# Editing an antibody Fv against a bacterial ATP-binding protein

The target was a bacterial ATP-binding protein: MDIRIGVSDTPKEITVELSDKTDLKKLKKDIDSALSQETTLFWFTDTKGRQVGIPTNKIAYVDIGAAGSGNPVGFS

Starting Fv, heavy chain (HC) and light chain (LC): VH: EVQLVQSGAEVKKPGESLKISCKGSGYDFTHNAIAWVRQMPGKGLEWMGMILLSLGWTRYSPSFQGQVTISADKSITTAYLQWSSLKASDTAMYYCARKDGILGRSLAYWGQGTLVTVSS VL: DIVMTQTPLSSPVTLGQPASISCRSSQSLLDSDGITYLSWLQQRPGQPPRLLIYKASNRASGVPDRFSGSGAGTDFTLKISRVEAEDVGVYYCMQSLRRRGTFGGGTKVEIK

Backbone model:
Amino acid sequence: MDIRIGVSDTPKEITVELSDKTDLKKLKKDIDSALSQETTLFWFTDTKGRQVGIPTNKIAYVDIGAAGSGNPVGFS
Amino acid sequence: EVQLVQSGAEVKKPGESLKISCKGSGYDFTHNAIAWVRQMPGKGLEWMGMILLSLGWTRYSPSFQGQVTISADKSITTAYLQWSSLKASDTAMYYCARKDGILGRSLAYWGQGTLVTVSS
Amino acid sequence: DIVMTQTPLSSPVTLGQPASISCRSSQSLLDSDGITYLSWLQQRPGQPPRLLIYKASNRASGVPDRFSGSGAGTDFTLKISRVEAEDVGVYYCMQSLRRRGTFGGGTKVEIK
């Protein structure tokens, strides 16, 4: 499944492909914790084992797209 | 165009609950943060708290932590500011404003304000 | 929290003359991304606040070029080169370096 992350100061999204077995409740809880604790980076590990670090103070939004989409859908 | 439309003025008594609203239009509501700002009569601006709408994550200033609740309903593009028990000292103008990441996370768009009067 | 201190509290000015408003932060507003997270707001009488300046020196859309922002680190200035009647109001600096923002105390600009 694709996660789209909006980053402050740019209109570009970062897209990370995660396993369809990803525990979304835990993921949201981990993001909430990182924001609240003001950690420097939040790390995603994609399906290819690549690590993507996002500065927590620059997270503008996190969208969960349809599985295998890769496109930013649901802008309204 | 970006618009934030707030609910109308309120006259309340101490101890009553209140929930005021901020409806956004003309932008992707879920991709932004909304801040709430208090202005007591004749006083300056006070930053109360914010919500990241996509995540529902909130951050409060220390003086407002536990005093108010910030929430949102994404399905109707609306953010809320809520008191469980109003005090006379809550009499103020309340603004919502949208944070804009491209503009240095500044408060680029403002609602018209909601005047809350709390008196016995 | 980051404390924002504005001076003066009131700035009476003759029409057509310059005005200068100072803002000092308790810590640097320059982040590791090279951006200075300082903005200026204008609040005209009876109106909501309006964004004037973002990132210390950039004018927001529709803001006249008589408004300019400058400064770095902890010391910032808003200048109005030639004050007009419509510029009467209260001006606030604000930091957005932290998610928990803070405002300066405000500076009232008025015509004498």

None of these binders was made or tested; all structures and binding effects were predicted.

## The heavy-chain loops

Round 1 paired HC Asp28Thr with HC Ile102Met (numbered sequentially along each chain), and the binder ended up with worse predicted binding than the start. Position 28 had no steady target contact before or after. In CDR-H3, methionine kept isoleucine's contacts with target Asp9 and Thr10 and also reached Pro11, so the contacts did not explain the decline. Neither edit was kept.

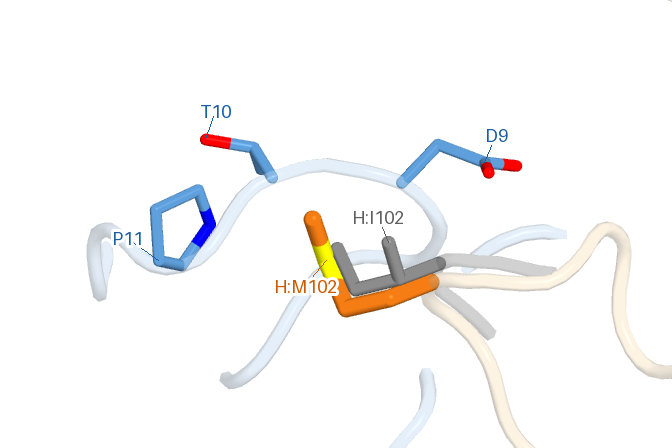
HC Ile102Met, old side chain in gray and new in orange, beside target Asp9, Thr10 and Pro11 in blue. The close-ups each come from a single predicted structure, whose polar contacts are dashed; the text counts only contacts that most of the models share.

Round 2, HC Gly101Asn with LC Leu97Ile, versus the start: predicted better. Asparagine retained glycine's backbone hydrogen bond with target Asp9, and LC position 97 remained without steady contact. Elsewhere, the HC Gly104 backbone gained a bond to target Asp9 and HC Leu55 met target Phe75, while HC His31 stopped resting against target Asp63. The benefit may have been indirect, and neither edit could be credited alone. Both were carried forward.

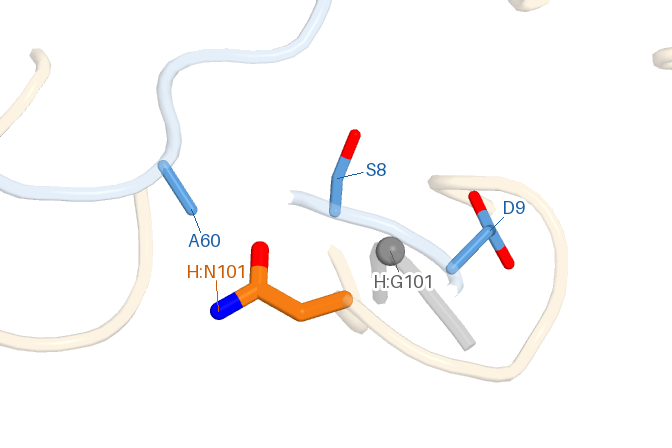
HC Gly101Asn with target Ser8, Asp9 and Ala60.

In round 3's HC Ser54Thr and HC Leu103Ile variant, the predicted interaction was greatly weakened relative to the best design so far. In CDR-H2, Ser54 had lain against target Tyr61 and hydrogen-bonded to the backbones of Val62 and Phe75. Threonine, a methyl group larger, kept only the Val62 bond and leaned on target Asp63. Position 103 grazed target Asp9 either way, and HC Arg59 lost its salt bridge to target Glu38. The pair was dropped.

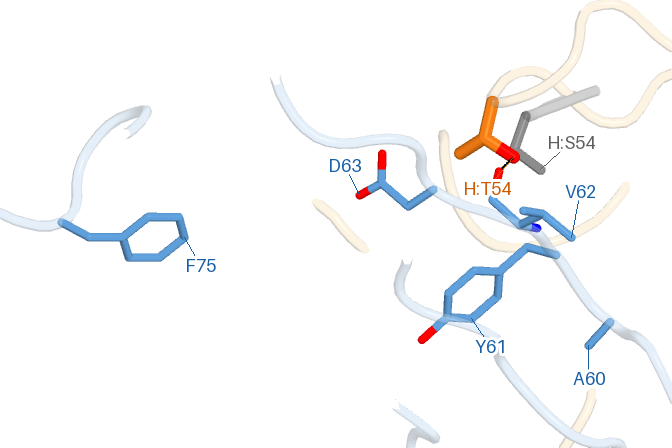
HC Ser54Thr with target Tyr61, Val62, Asp63 and Phe75.

As for HC Trp57Met with HC Gly104Ala in round 4, predicted binding ended up far worse. Tryptophan had covered Asp32 and Leu35 on a target helix and hydrogen-bonded to Ser36; methionine kept only Leu35. Alanine preserved the backbone bond to target Asp9, but the pose shifted, and HC Arg59 traded target Glu38 for Asp32. Losing the broad ring may have unseated the binder. Neither edit was retained.

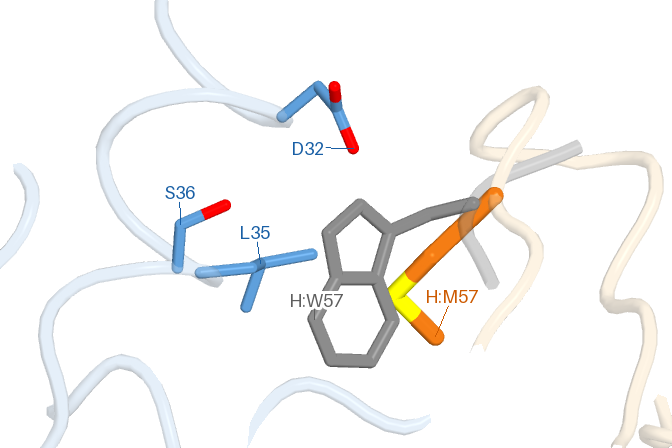
HC Trp57Met with target Asp32, Leu35 and Ser36.

Round 5, HC Asp28Thr alone, versus the best design so far: predicted better. In CDR-H1, aspartate had only brushed target Pro72, whereas threonine settled against it. A neutral side chain with a methyl group plausibly suited the nonpolar proline ring. This also pointed to HC Ile102Met as the liability in round 1, although the background had since changed. Thr28 was kept.

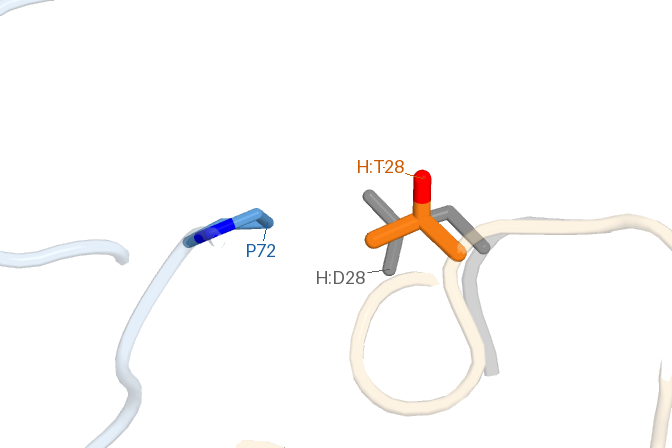
HC Asp28Thr beside target Pro72.

## Around target Asp9

In round 6's HC Asn101Val and LC Ile35Val variant, the modelled interaction was much weaker. Asn101 had bonded backbone to backbone with target Asp9, and Ile35 had rested against that same residue. The variant could not be placed reliably on the target, leaving no new contacts to interpret. Both edits were discarded.

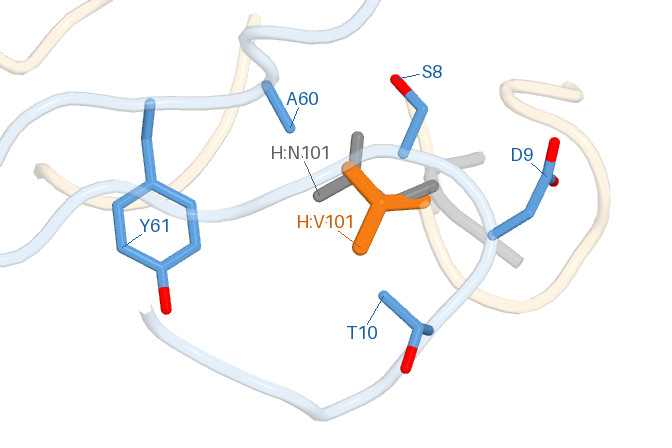
HC Asn101Val with target Ser8, Asp9, Thr10, Ala60 and Tyr61.

## CDR-H2 and CDR-H1 along the target's strand and helix

With HC Gly56Asp in round 7, the binder ended up with better predicted binding. Neither residue made steady contact with the target, although the HC Leu103 backbone gained a hydrogen bond to target Asp9. An effect on loop shape was possible, but local contacts offered no explanation. Asp56 joined the best design so far.

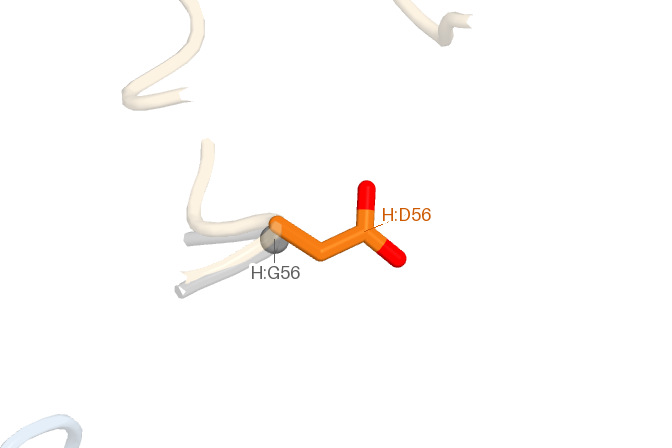
HC Gly56Asp, with no target residue near enough to be drawn.

Round 8, HC Ser54Arg, versus that updated design: predicted far worse. Arginine formed a salt bridge with target Asp63 and touched Val62, but gave up serine's Tyr61 contact and its bonds to the Val62 and Phe75 backbones. HC Leu55 also left target Phe75. The charge pair apparently could not replace a small residue's close fit, and serine stayed.

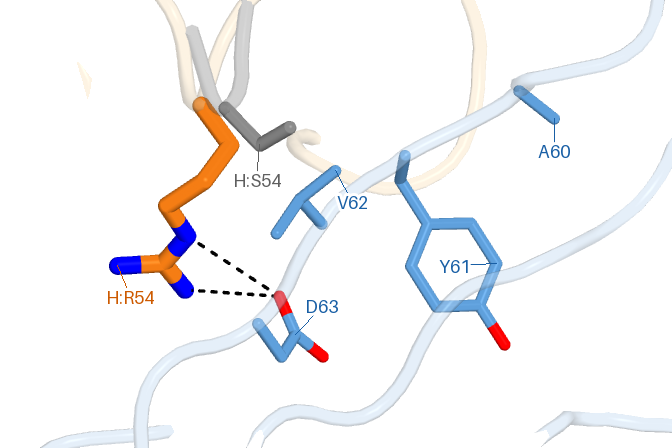
HC Ser54Arg with target Ala60, Tyr61, Val62 and Asp63.

In round 9's HC His31Asp variant, the predicted interaction was sharply weakened. Aspartate still lay against target Tyr61 but lost histidine's hydrogen bond to Asp63. Replacing a possible donor with a negative charge near that carboxylate was probably unfavorable. HC Ser54 and Leu55 also lost their hold on target Phe75. Histidine was retained.

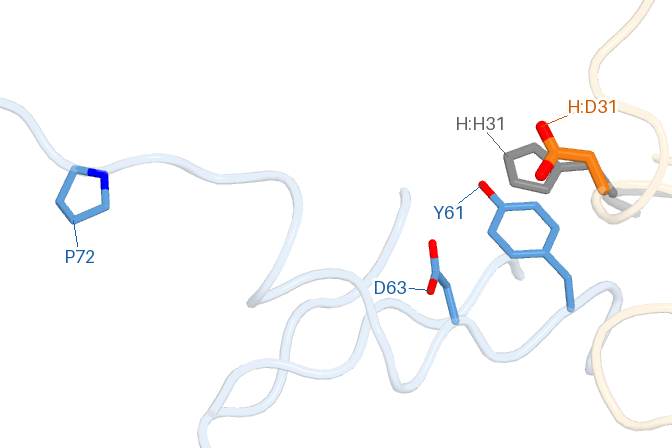
HC His31Asp with target Tyr61, Asp63 and Pro72.

As for HC Ser54Ile in round 10, computed binding ended up far worse. Isoleucine touched target Val62 but had no hydroxyl to bond with its backbone, and the Tyr61 contact and Phe75 bond disappeared. Since threonine had also lost those last contacts despite its hydroxyl, size seemed to matter as well as polarity. The edit was dropped.

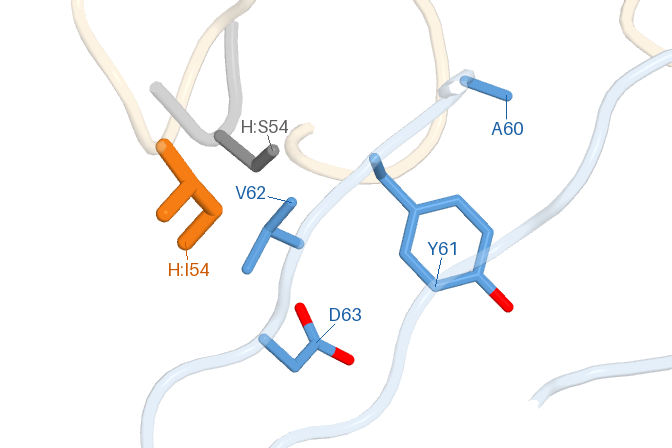
HC Ser54Ile with target Ala60, Tyr61, Val62 and Asp63.

Round 11, HC Trp57Met alone, versus the best design so far: predicted far worse. Methionine reached both target Asp32 and Leu35 this time but, lacking the indole NH, made no hydrogen bond to Ser36. HC Leu52 came away from target Leu35, and HC Ser54 lost its bond with target Phe75. A new salt bridge from HC Arg59 to target Asp32 apparently did not compensate. Tryptophan stayed.

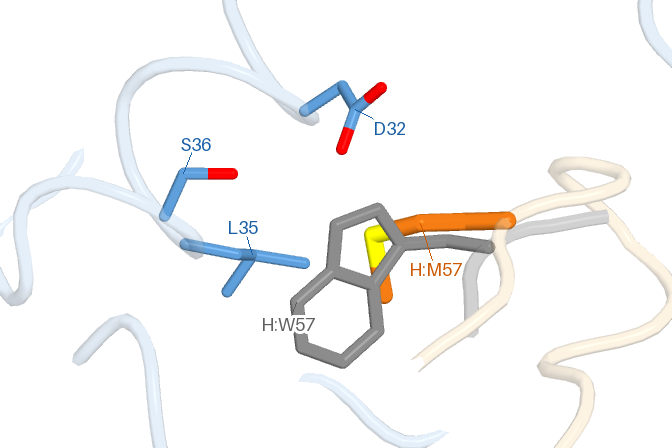
HC Trp57Met beside target Asp32, Leu35 and Ser36.

## The light-chain loops and their heavy-chain partners

In round 12's LC Arg98Lys and LC Arg99Ala variant, the predicted interaction was greatly weakened. In CDR-L3, Arg98 had only skimmed target Glu38, whereas Arg99 had hydrogen-bonded to the backbones of target Thr56 and Ile59 and lain along Asn57. Neither replacement held a steady contact. Losing Arg99's reach and donor groups looked the likelier cause, though it was not isolated. Both arginines were retained.

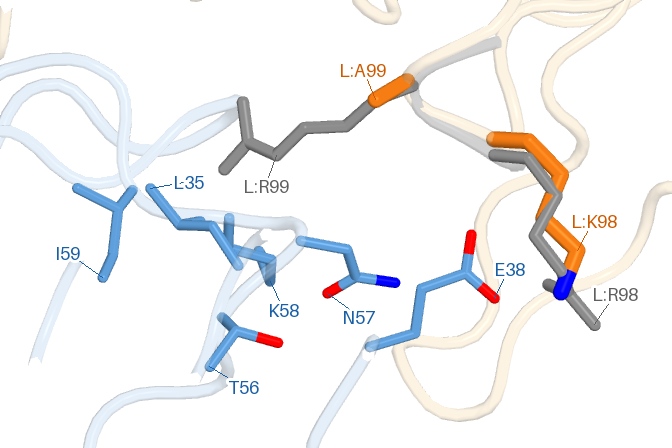
LC Arg99Ala and LC Arg98Lys with target Glu38, Thr56, Asn57 and Ile59.

With HC Trp57Leu and HC Ile102Lys in round 13, the binder ended up with far worse expected binding. Leucine touched target Asp32 but lost Leu35 and the Ser36 bond, suggesting that hydrophobicity alone could not replace the indole. Lysine, like isoleucine, only brushed target Asp9 and formed no salt bridge despite the opposite charges. The pair was set aside.

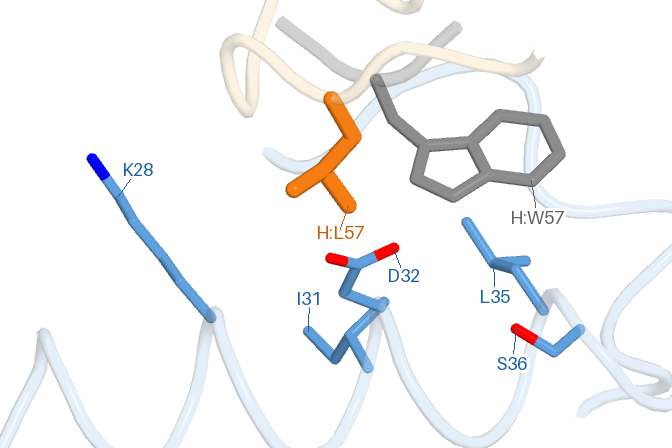
HC Trp57Leu with target Lys28, Ile31, Asp32, Leu35 and Ser36.

Round 14, HC Ser54Arg with LC Tyr37Trp, versus the best design so far: predicted far worse. Arginine again paired with target Asp63, and touched Val62 and Gly74, at the expense of serine's hydrogen bonds and Tyr61 contact. Tryptophan pressed against target Asp9, where tyrosine had grazed Asp9 and Lys58, but LC Asp31 lost its bond to target Asn57. The larger ring did not rescue Arg54, and neither edit was kept.

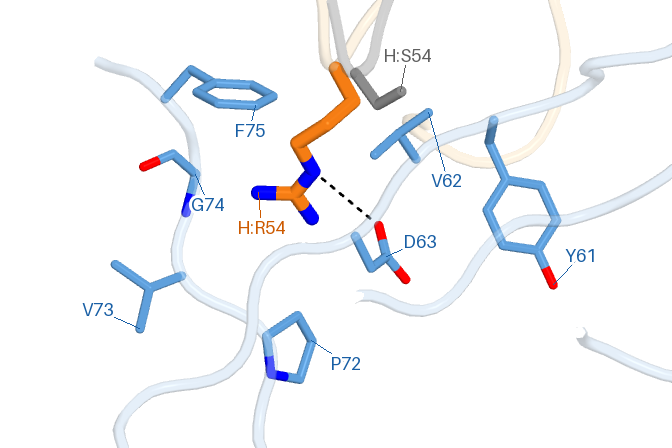
HC Ser54Arg with target Tyr61, Val62, Asp63, Gly74 and Phe75.

In round 15's HC Trp57Lys variant, the modelled interaction was much weaker. Lysine kept contact with target Asp32, added a salt bridge to it and still bonded to Ser36. However, both it and HC Leu52 lost target Leu35, and the HC Leu55 backbone lost its bond to target Lys28. Polar contacts apparently could not stand in for the ring's nonpolar surface. The edit was discarded.

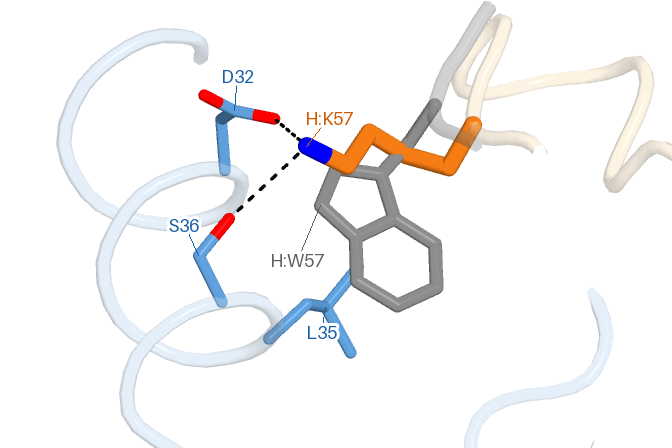
HC Trp57Lys with target Asp32, Leu35 and Ser36.

As for HC Gly104His with LC Arg99Thr in round 16, predicted binding ended up far worse. Histidine kept the backbone bond to target Asp9 and added side-chain bonding and packing there, but LC Lys55 lost its salt bridge to that residue and the like-charged LC Asp33 came near it. The short threonine lost arginine's contacts with target Thr56, Asn57 and Ile59. Either edit could have contributed, and both were dropped.

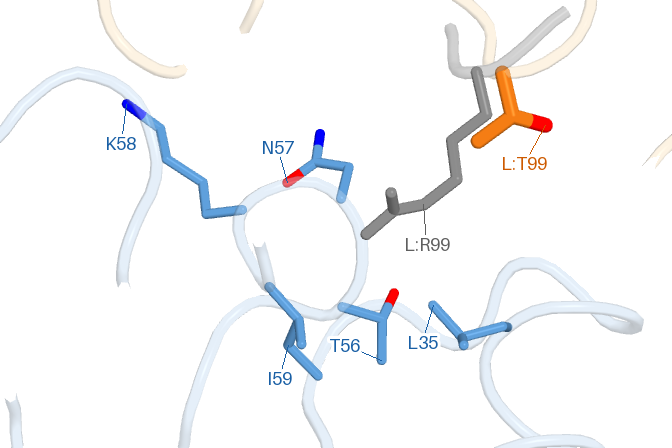
LC Arg99Thr with target Thr56, Asn57, Lys58 and Ile59.

Round 17, HC Arg59Tyr with LC Lys55His, versus the best design so far: predicted worse. Arg59 had formed a salt bridge with target Glu38 and bonded to the Leu35 and Ser36 backbones; tyrosine merely grazed Glu38. Histidine reduced Lys55's salt bridge with target Asp9 to a hydrogen bond. Less positive charge opposite these acidic residues probably explained the decline. Neither edit was carried forward.

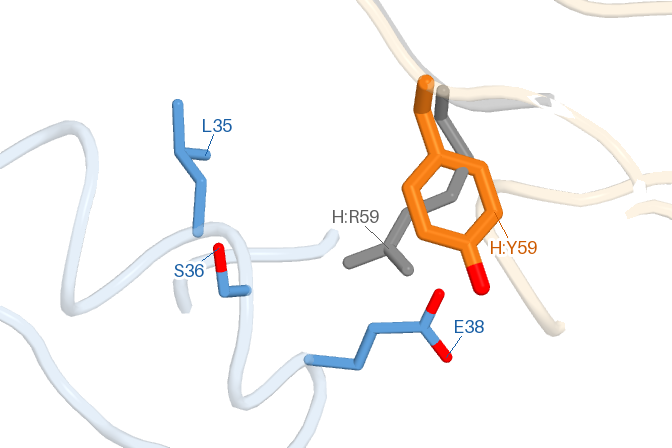
HC Arg59Tyr with target Leu35, Ser36 and Glu38.

## The whole interface

The best design overall came from round 7 and carried HC Asp28Thr, HC Gly56Asp, HC Gly101Asn and LC Leu97Ile. It was predicted to bind far better than the start, with a confidently modelled interface.

Final sequence: VH: EVQLVQSGAEVKKPGESLKISCKGSGYTFTHNAIAWVRQMPGKGLEWMGMILLSLDWTRYSPSFQGQVTISADKSITTAYLQWSSLKASDTAMYYCARKDNILGRSLAYWGQGTLVTVSS VL: DIVMTQTPLSSPVTLGQPASISCRSSQSLLDSDGITYLSWLQQRPGQPPRLLIYKASNRASGVPDRFSGSGAGTDFTLKISRVEAEDVGVYYCMQSIRRRGTFGGGTKVEIK

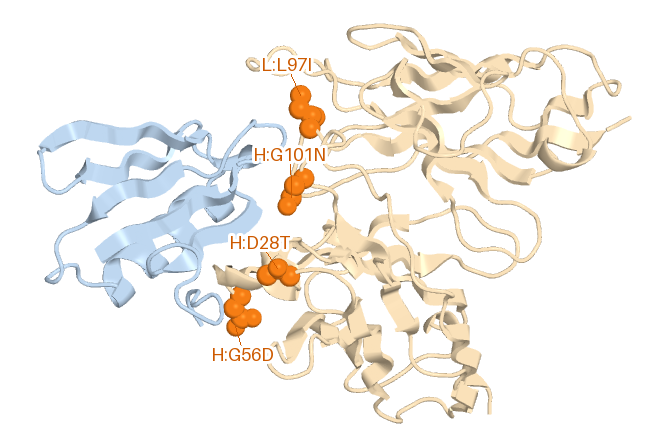
The final complex, target in pale blue and binder in pale orange, with side chains that differ from the start as orange spheres.

The predictions favored a closely fitted CDR-H2. HC position 54 needed a small, hydroxyl-bearing serine against target Tyr61, Val62 and Phe75. HC position 57 needed tryptophan, the only residue tried that both covered target Leu35 and bonded to Ser36. In CDR-H1, they favored HC His31 as a hydrogen-bond partner for target Asp63 and neutral HC Thr28 against target Pro72.

They also favored designs with CDR-H3 backbone bonds to target Asp9 and with long, positive side chains: HC Arg59 at target Glu38, LC Lys55 at target Asp9, and LC Arg99 at the target Thr56 and Ile59 backbones. The evidence for those side chains, as for HC Asn101 and LC Ile97, came only from paired edits. HC Asp56 helped without steady contact of its own.

The changes to avoid, by these predictions, were added bulk at HC position 54, a non-aromatic replacement for HC Trp57, an acid facing target Asp63 and, probably, a short side chain at LC position 99. New salt bridges did not pay when they displaced close packing and backbone hydrogen bonds.